Minibinder design against a Streptomyces anti-sigma factor antagonist

The target is an anti-sigma factor antagonist from an unclassified Streptomyces, possibly a single domain of it.

Target sequence: MAKKETKGTDQAVQAGLLSVVTTVDAGIRVVSPTGEIDQQTSEPLRQALDATAPPGPRVVADMSGVSFMDSTGINILIAAHRDLAEAGGWLRLAAPTGPVLHTIRLVGIDTVIDCHDTLRQALNT

Starting binder sequence: SPSLEEAKRRVKERLEEIIRKHGIDEEQRGLAEYMIELMVKSPLSAAEIAEPALRLQELNGGSPEYLEALRKLVEEVKREQ

The predicted pose of the binder on its target:
């Protein structure tokens, strides 16, 4: 019996800054974070991008709901790209905007991880 | 062209040497090296490999000596274009 709800206030605050939804489209895992990605919020994203998660190692990260991302987020994406490729799959990014797109271009993520303007484009490649 | 591929090879070797000498931690060094390897295999120029490597390390943080070594490399590579 999990009776942790009485003392889980600090975990709820951190989770409240980032939510991650995972759906499946024709065997492709669509991971959709919403909010801000940093060291304190990033664990749900890291878990959703895990190369061993079902249905398999083909993943699109839909970045359209991400309003901020620091180096923690960048490193998570690089590590996920490596791990998914090693598992025989891939990682693609979809629809980053605003300061997130600027950061992606500044550090060259878009030259090494396939990045598409829309979710549909990322799924149809 | 052989001169483009030679320039990229030299940039990769110099970046790896700087990262090995000054790198912050093993995971960040490994991810940086992975990214450089991918960029070298792409149609990017040597400058297009070196500058993002500097920007990623600026975001990750590092000693002033480390970042200055990367900045000097970027400047040198840009002059050679």
């Amino acid at each position: 019996m999990a009776k942790k709800e009485t003392k889980g206030t600090d975990q709820a605050v951190q989770a409240g800054l980032l939510s991650v939804v995972t759906t499946v489209d024709a065997g492709i895992r669509v991971v959709s974070p919403t909010g801000e990605i940093d060291q304190q919020t990033s664990e749900p994203l890291r878990q959703a991008l895990d190369a061993t998660a079902p249905p398999g190692p083909r993943v699109v990260a839909d970045m359209s709901g991400v309003s901020f991302m620091d180096s923690t987020g960048i490193n998570i994406l690089i590590a996920a790209h490596r791990d998914l490729a090693e598992a025989g799959g891939w990682l693609r990014l979809a629809a980053p905007t605003g300061p997130v797109l600027h950061t992606i271009r500044l550090v060259g993520i878009d030259t090494v991880i396939d990045c598409h303007d829309t979710l549909r484009q990322a799924l149809n490649t | 062209s052989p001169s483009l591929e030679e320039a990229k090879r030299r940039v990769k070797e110099r970046l790896e040497e700087i990262i090995r000498k000054h790198g912050i931690d093993e995971e960040q060094r490994g991810l940086a090296e992975y990214m450089i390897e991918l960029m070298v295999k792409s149609p990017l120029s040597a400058a297009e490999i070196a500058e993002p490597a500097l920007r990623l390390q600026e975001l990750n943080g590092g000693s002033p000596e480390y970042l200055e070594a990367l900045r000097k490399l970027v400047e040198e590579v840009k002059r050679e274009q």

All structures and binding outcomes here are computer predictions, and none has been measured.

The first candidate, L31→Y, scores far below its parent, the starting binder. L31, in the binder's second helix, lies against target N75, I78 and A79. With tyrosine there, the model cannot place the binder reliably, so the new contacts are unknown. A plausible inference is that this patch of target helix has room for leucine but not for a long, rigid aromatic ring.

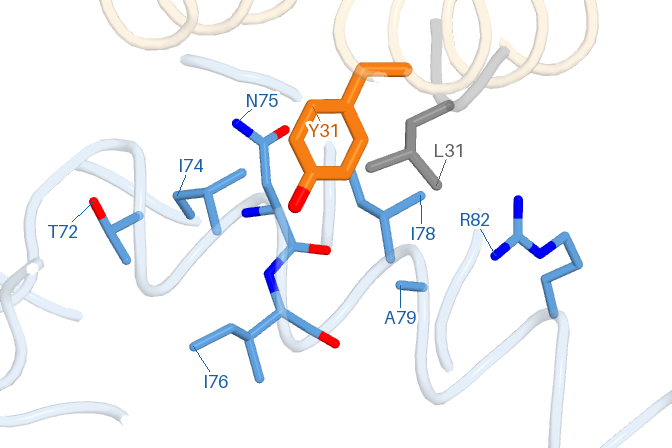
L31→Y laid onto the parent's pose near target N75, I78 and A79, with the old side chain in gray, the new one in orange and target residues in blue. Each close-up shows one of several predicted models, with close polar atoms joined by dashes; the text counts only contacts that most of the models share.

M35→N is predicted to bind much worse than the parent. One turn along the same binder helix, M35 rests on target I78, G108, I109 and V112, a largely hydrophobic surface. The asparagine candidate has no dependable bound structure. Its short, polar side chain probably covers less of that surface and finds few hydrogen-bond partners there.

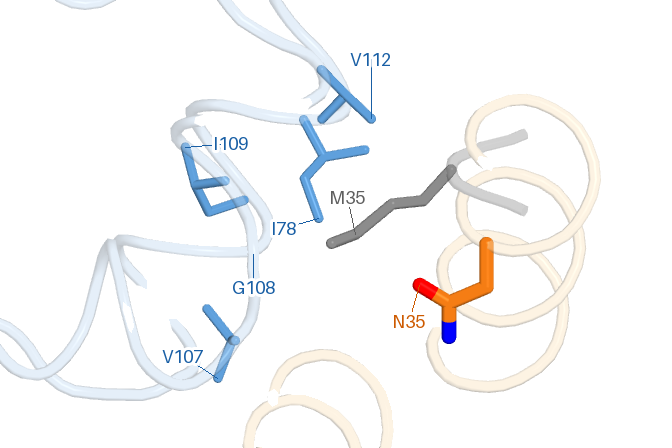
M35→N superposed on the parent's pose, with target I78, G108, I109 and V112.

The pair L59→I/L70→V falls far below the parent. Binder L59, in the third helix, touches target V107 and makes a backbone hydrogen bond with target S71. Isoleucine keeps the bond but rests on S71 instead of V107, while binder M39 replaces M35 against target G108. Position 70, in the binder's fourth helix, has no lasting target contact with either residue. Both new side chains branch at the beta carbon, which helices tend to disfavor, but the loss cannot be assigned to one swap.

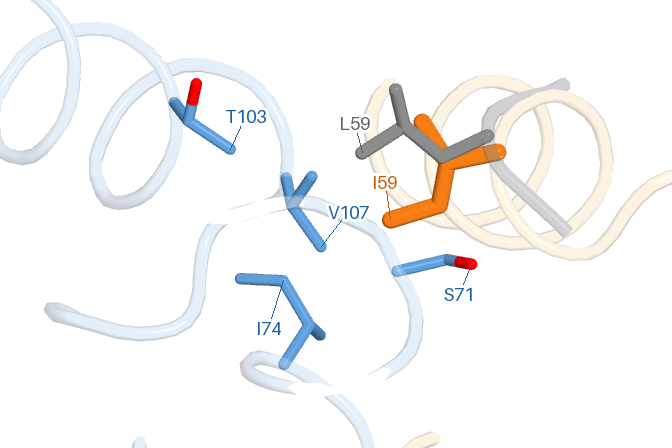
L59→I beside target S71, I74, T103 and V107.

With G30→E/A53→V, the candidate scores above the parent. Neither original residue holds a contact with the target. The new E30, in the binder's second helix, only grazes target R82, and V53, in the third, stays off the interface. Glutamate could stabilize the helix relative to glycine or attract the arginine, and valine could alter the binder's internal packing, but the contacts do not explain the gain or say which swap supplies it. Both swaps carry forward into the new parent.

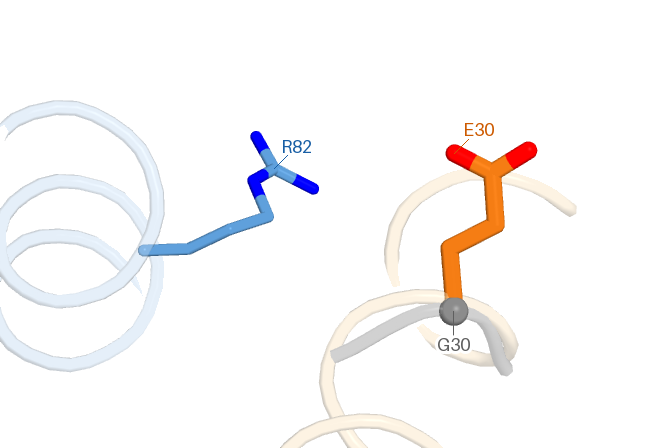
G30→E and target R82.

R20→E leaves predicted binding about where it was. The position is in the binder's first helix, and neither side chain engages the target. Binder L59 picks up a contact with target V107, to no evident benefit. A charge reversal this far from the interface appears to matter little, and the parent keeps R20.

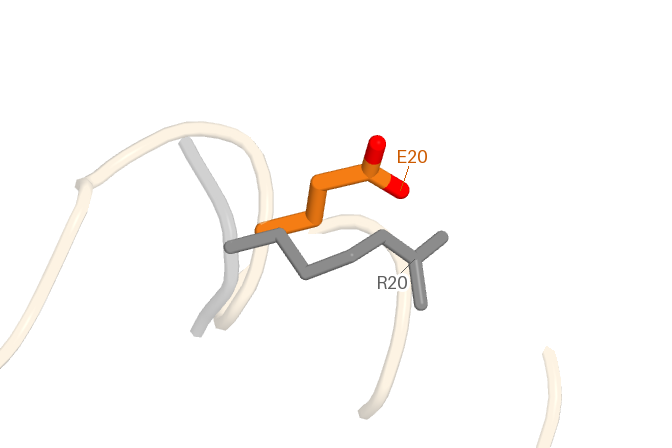
R20→E, with no target residue near enough to be drawn.

E30→R scores about level with the parent. Like the glutamate, the arginine just brushes target R82. Binder E27 now forms a salt bridge with R82, and binder L59 touches target V107. Since either charge serves at position 30, attraction between E30 and R82 looks like a weak explanation for the earlier gain, although the new salt bridge could be compensating. E30 stays.

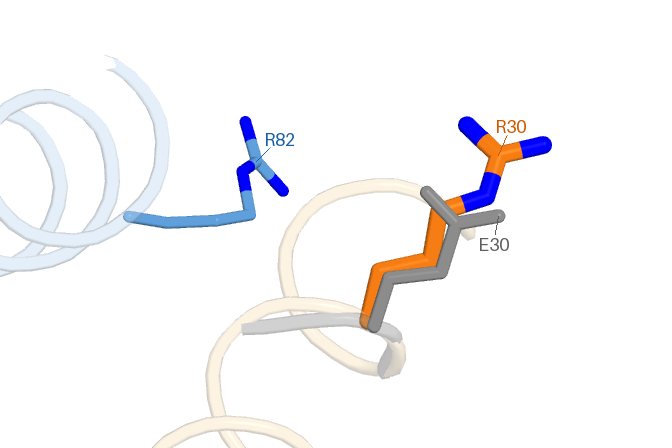
E30→R next to target R82.

For Y34→T, predicted binding is much worse. Binder Y34, in the second helix, spreads over target I78, H81 and R82 and hydrogen bonds to H81. Threonine still touches I78 and R82, and hydrogen bonds to R82, but loses H81 altogether. Binder L38 moves against H81, and binder L31 leaves I78. The small side chain seems unable to replace the ring's broad surface and its reach to the histidine, even with a hydroxyl of its own.

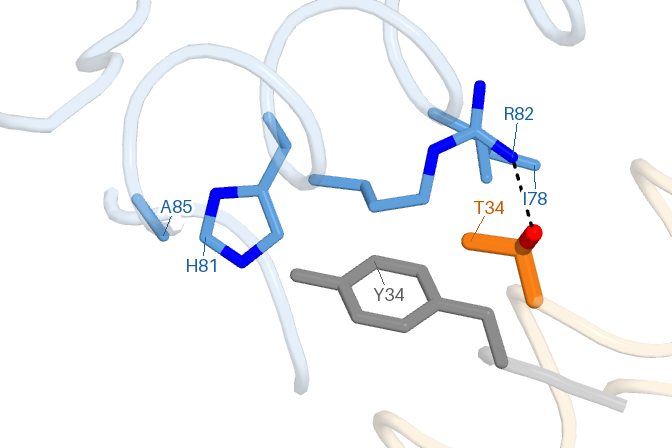
Y34→T with target I78, H81, R82 and A85.

The candidate L56→I/L59→I scores far below the parent. Both positions are in the binder's third helix. Position 56 touches target V107 before and after, while position 59 extends from target S71 alone to S71, I74 and V107. Neighboring binder R55, however, loses target L106. Beta-branched side chains may shift or strain this helix despite the added contacts. I59 has now appeared in two poor candidates, which makes it suspect, though neither isolates it.

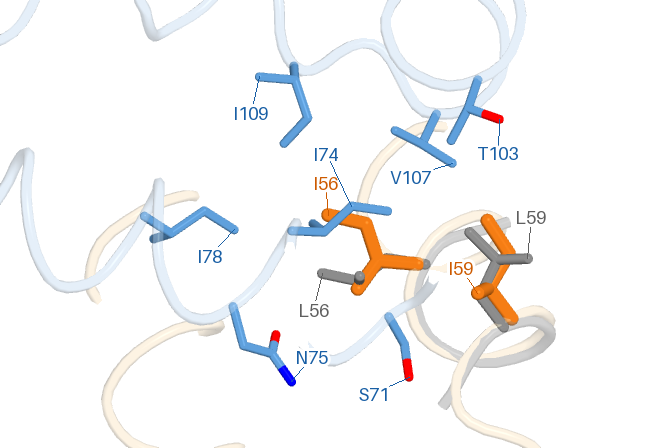
L56→I/L59→I near target S71, I74, I78 and V107.

L59→F is predicted to bind worse than the parent. Where the binder's leucine touches only target S71, phenylalanine reaches D70, S71, I74, T103 and V107, and binder L38 gains target H81 as well. The wider contact does not account for the decline. The ring may crowd this partly polar site or shield D70 from water, so touching more of the target need not mean a better fit.

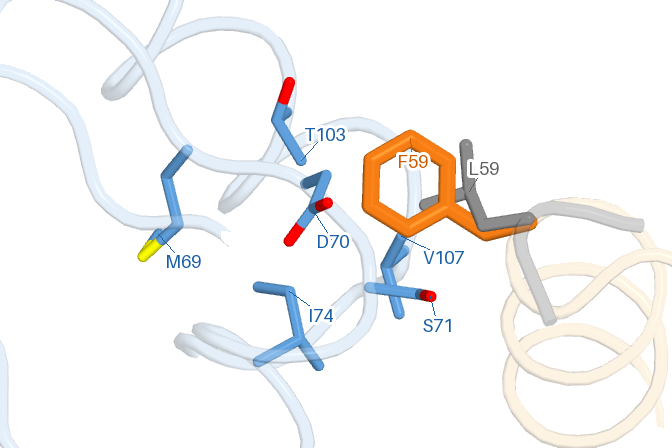
L59→F among target D70, S71, I74, T103 and V107.

P52→K scores above the parent. The proline, in the binder's third helix, makes only glancing contact with target L106, V107 and G108. Lysine lies along V107 and G108 and hydrogen bonds to the backbone of target R105, where a target helix runs out into a loop. Binder M39 also gains target G108, and binder L56 gains target I78. Exposed carbonyls at the end of a helix suit a positive group, so lysine's length and charge probably both help, and removing proline may also let the binder helix settle. This candidate becomes the parent.

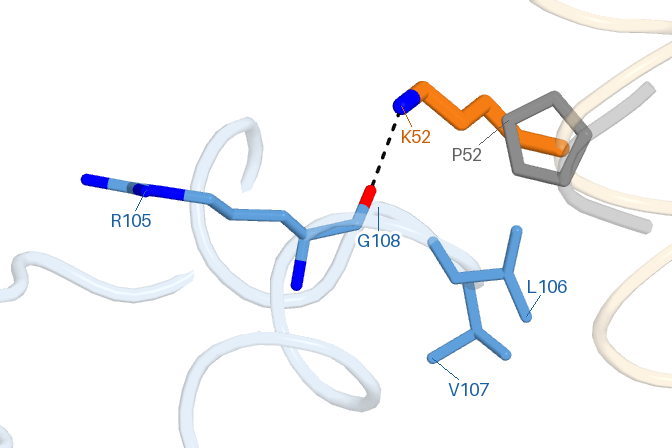
P52→K alongside target R105, L106, V107 and G108.

Predicted binding is essentially unchanged by L59→A. The binder's leucine in this parent touches target S71 and I74. Alanine gives up that packing and makes a backbone hydrogen bond with S71. The leucine side chain therefore seems to contribute little, and the earlier losses involving position 59 more likely reflect awkward shape or bulk than a need for leucine. The parent retains L59.

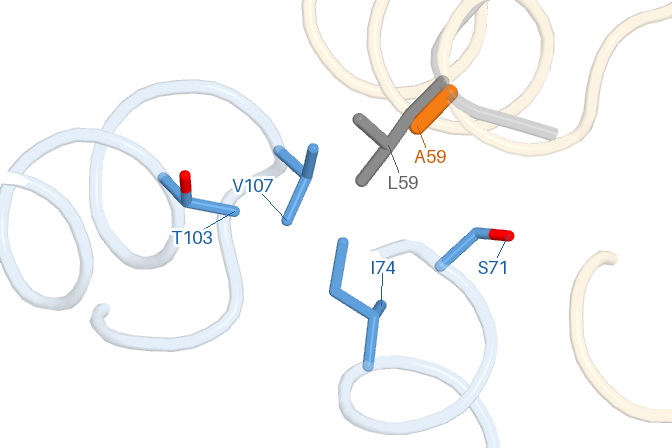
L59→A with target S71, I74, T103 and V107.

K52→R/A69→E scores much the same as the parent. Arginine keeps the contacts with target V107 and G108 but lacks the hydrogen bond to the R105 backbone. Position 69, in the binder's fourth helix, remains clear of the target. Binder L38 gains target H81, and binder M39 loses G108. Unless the swaps offset each other, a long, positive side chain at 52 appears to be enough without that particular bond. Neither swap is kept.

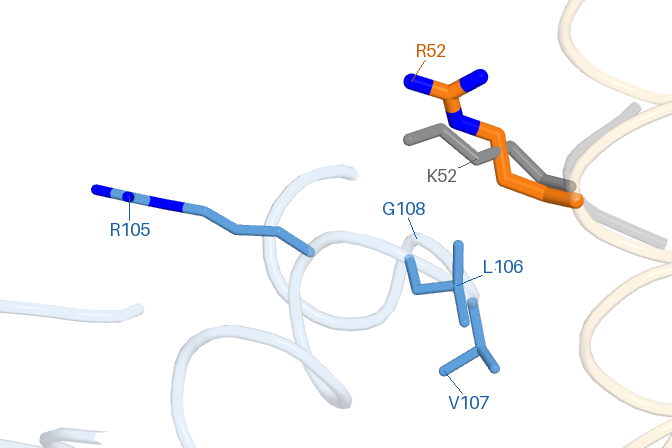
K52→R beside target R105, L106, V107 and G108.

E27→Y/L38→E is predicted to bind far worse. Both lie in the binder's second helix, where E27 has no stable target contact in the parent and L38 rests on target V112. The model finds no trustworthy arrangement for the resulting complex. Putting a carboxylate against a valine is the likelier cause, since it trades a hydrophobic contact for a charge that is costly to bury, but a contribution from the tyrosine cannot be excluded.

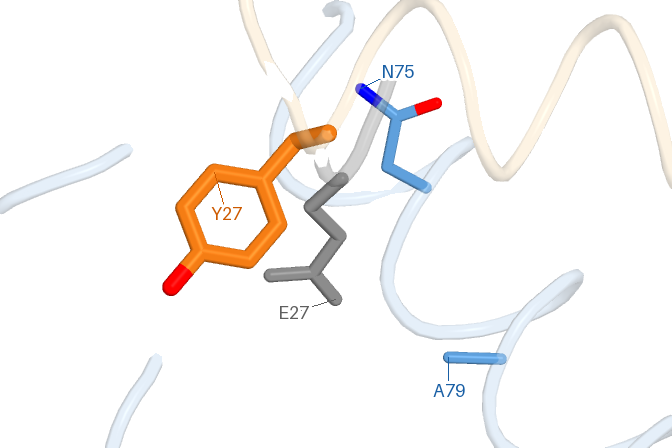
E27→Y overlaid on the parent's pose, near target N75 and A79.

M35→F neither raises nor lowers predicted binding appreciably. The binder's methionine covers target I78, I109 and V112, and phenylalanine covers I78, G108 and V112. Its neighbors in the binder adjust: L38 gains target H81, M39 moves from G108 to V112, and Y34 and L56 lose their packing against H81 and I78, respectively. Set beside the asparagine result, this suggests that position 35 needs a large hydrophobic side chain, with some freedom of shape. M35 is retained.

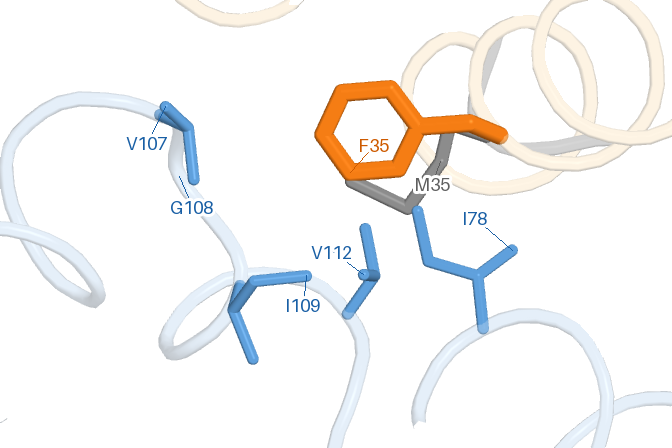
M35→F against target I78, G108, I109 and V112.

The swaps L44→S/K52→N put the candidate far below the parent. L44, in the loop between the binder's second and third helices, touches target T111, and serine loses that contact. Asparagine at 52 gives up target R105 and V107, stays on G108, and hydrogen bonds to the G108 backbone and to T111. Binder L56 gains target I74, but binder M35, L38 and M39 lose I109, V112 and G108, respectively. The new hydrogen bonds apparently do not make up for the lost packing, though the blame cannot be divided between the swaps.

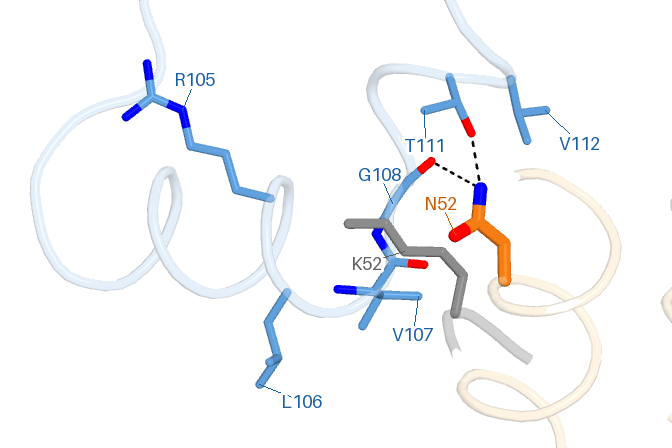
K52→N near target R105, V107, G108 and T111.

L44→N scores on a par with the parent. Asparagine preserves the loop's contact with target T111 and adds a hydrogen bond to it, while binder M39 shifts from target G108 to V112. Threonine offers both a methyl and a hydroxyl, which may be why either a nonpolar or a polar partner suits it. Polarity at 44 is thus unlikely by itself to explain the previous candidate's drop. L44 remains in the parent.

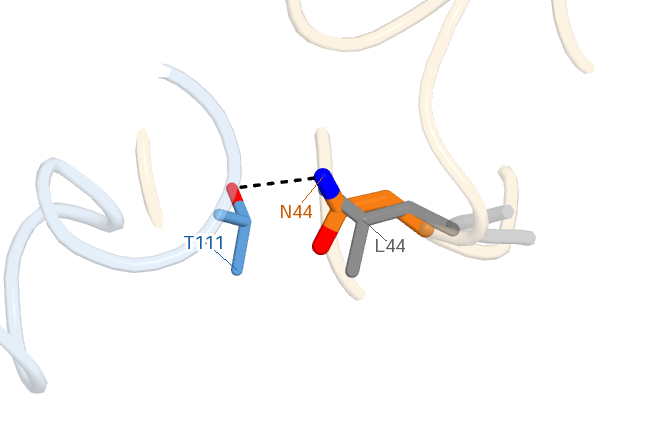
L44→N and target T111.

Y34→F is predicted to bind much worse than the parent. The swap removes only the hydroxyl from the binder side chain that covers target I78, H81 and R82, yet the model no longer settles on a convincing complex. The natural inference is that the hydroxyl's hydrogen bond to H81 helps fix the binder in place, and that an aromatic ring alone is insufficient.

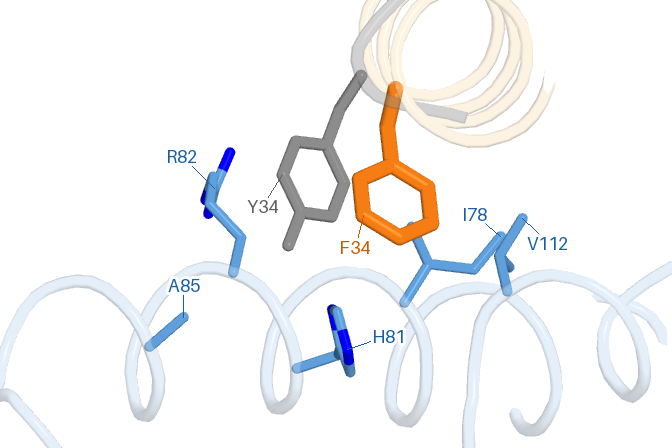
Y34→F placed on the parent's pose, with target I78, H81 and R82.

Y34→K/L44→I scores far below the parent. Lysine abandons target I78, H81 and R82 and hydrogen bonds to target N75 instead, while isoleucine keeps the contact with target T111. Binder L31 trades target A79 for I74, and binder M35 and M39 lose I109 and G108, respectively. The swaps are not separated here, but the other results at 34 point to the loss of tyrosine, and a positive charge may also sit poorly near R82. The parent is unchanged.

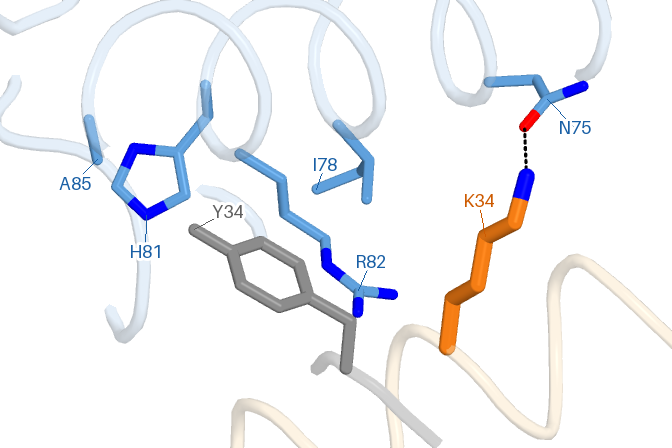
Y34→K with target N75, I78, H81 and R82.

With R55→M, predicted binding stays about the same. In the binder's third helix, both side chains lie against target L106 and V107. Arginine seems to work here through its aliphatic stem, which methionine can imitate, and its charge appears dispensable. R55 is kept.

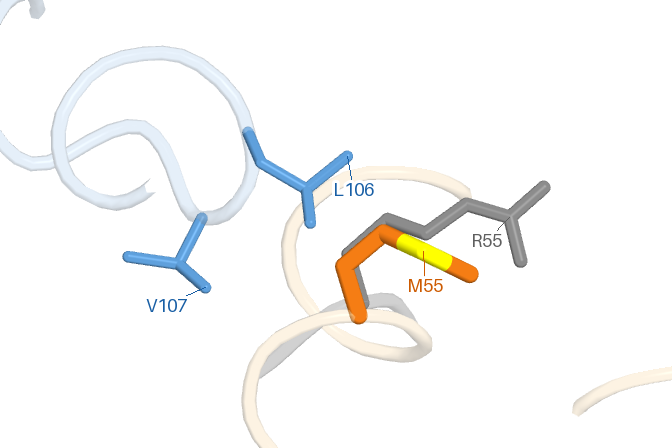
R55→M beside target L106 and V107.

The best design overall carries G30→E/P52→K/A53→V. It scores far above the starting binder, and its interface is predicted with confidence.

Final binder sequence: SPSLEEAKRRVKERLEEIIRKHGIDEEQRELAEYMIELMVKSPLSAAEIAEKVLRLQELNGGSPEYLEALRKLVEEVKREQ

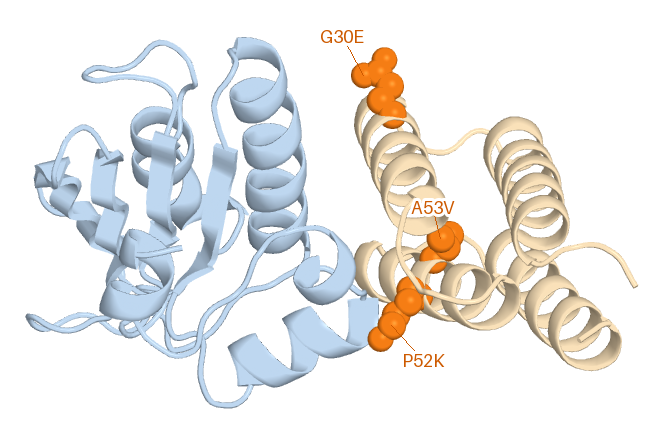
The final complex, with the target in pale blue, the binder in pale orange and the side chains that differ from the start as orange spheres.

The predictions favor a binder whose second and third helices cover the hydrophobic surface around target I78, V107, I109 and V112. The second helix makes the clearest demands. It wants tyrosine at 34, with both the ring and the hydrogen bond to target H81, and a large hydrophobic residue at 35, either methionine or phenylalanine. Leucine is favored at 31, against target N75, I78 and A79. It is probably favored at 38 too, against target V112, although that position changes only as part of a pair.

In the third helix, the predictions favor a long, positive side chain at 52, beside target V107 and G108, and an extended one at 55, charged or not, over L106 and V107. The best design also retains binder L56 against target I78 and V107, and binder N60 hydrogen bonded to target N75, though neither is tested alone. Position 59 accepts leucine or alanine, and loop position 44 accepts leucine or asparagine against target T111. E30 and V53 help as a pair, for reasons the contacts leave open.

The predictions argue against tyrosine at 31, replacing Y34, a small polar residue at 35 and phenylalanine at 59. With less certainty, they also argue against a negative charge at 38, isoleucine at 59 and shortening both 44 and 52. Extra contacts or hydrogen bonds bring no dependable predicted gain, especially when they come at the expense of the hydrophobic packing or the tyrosine's hold on H81.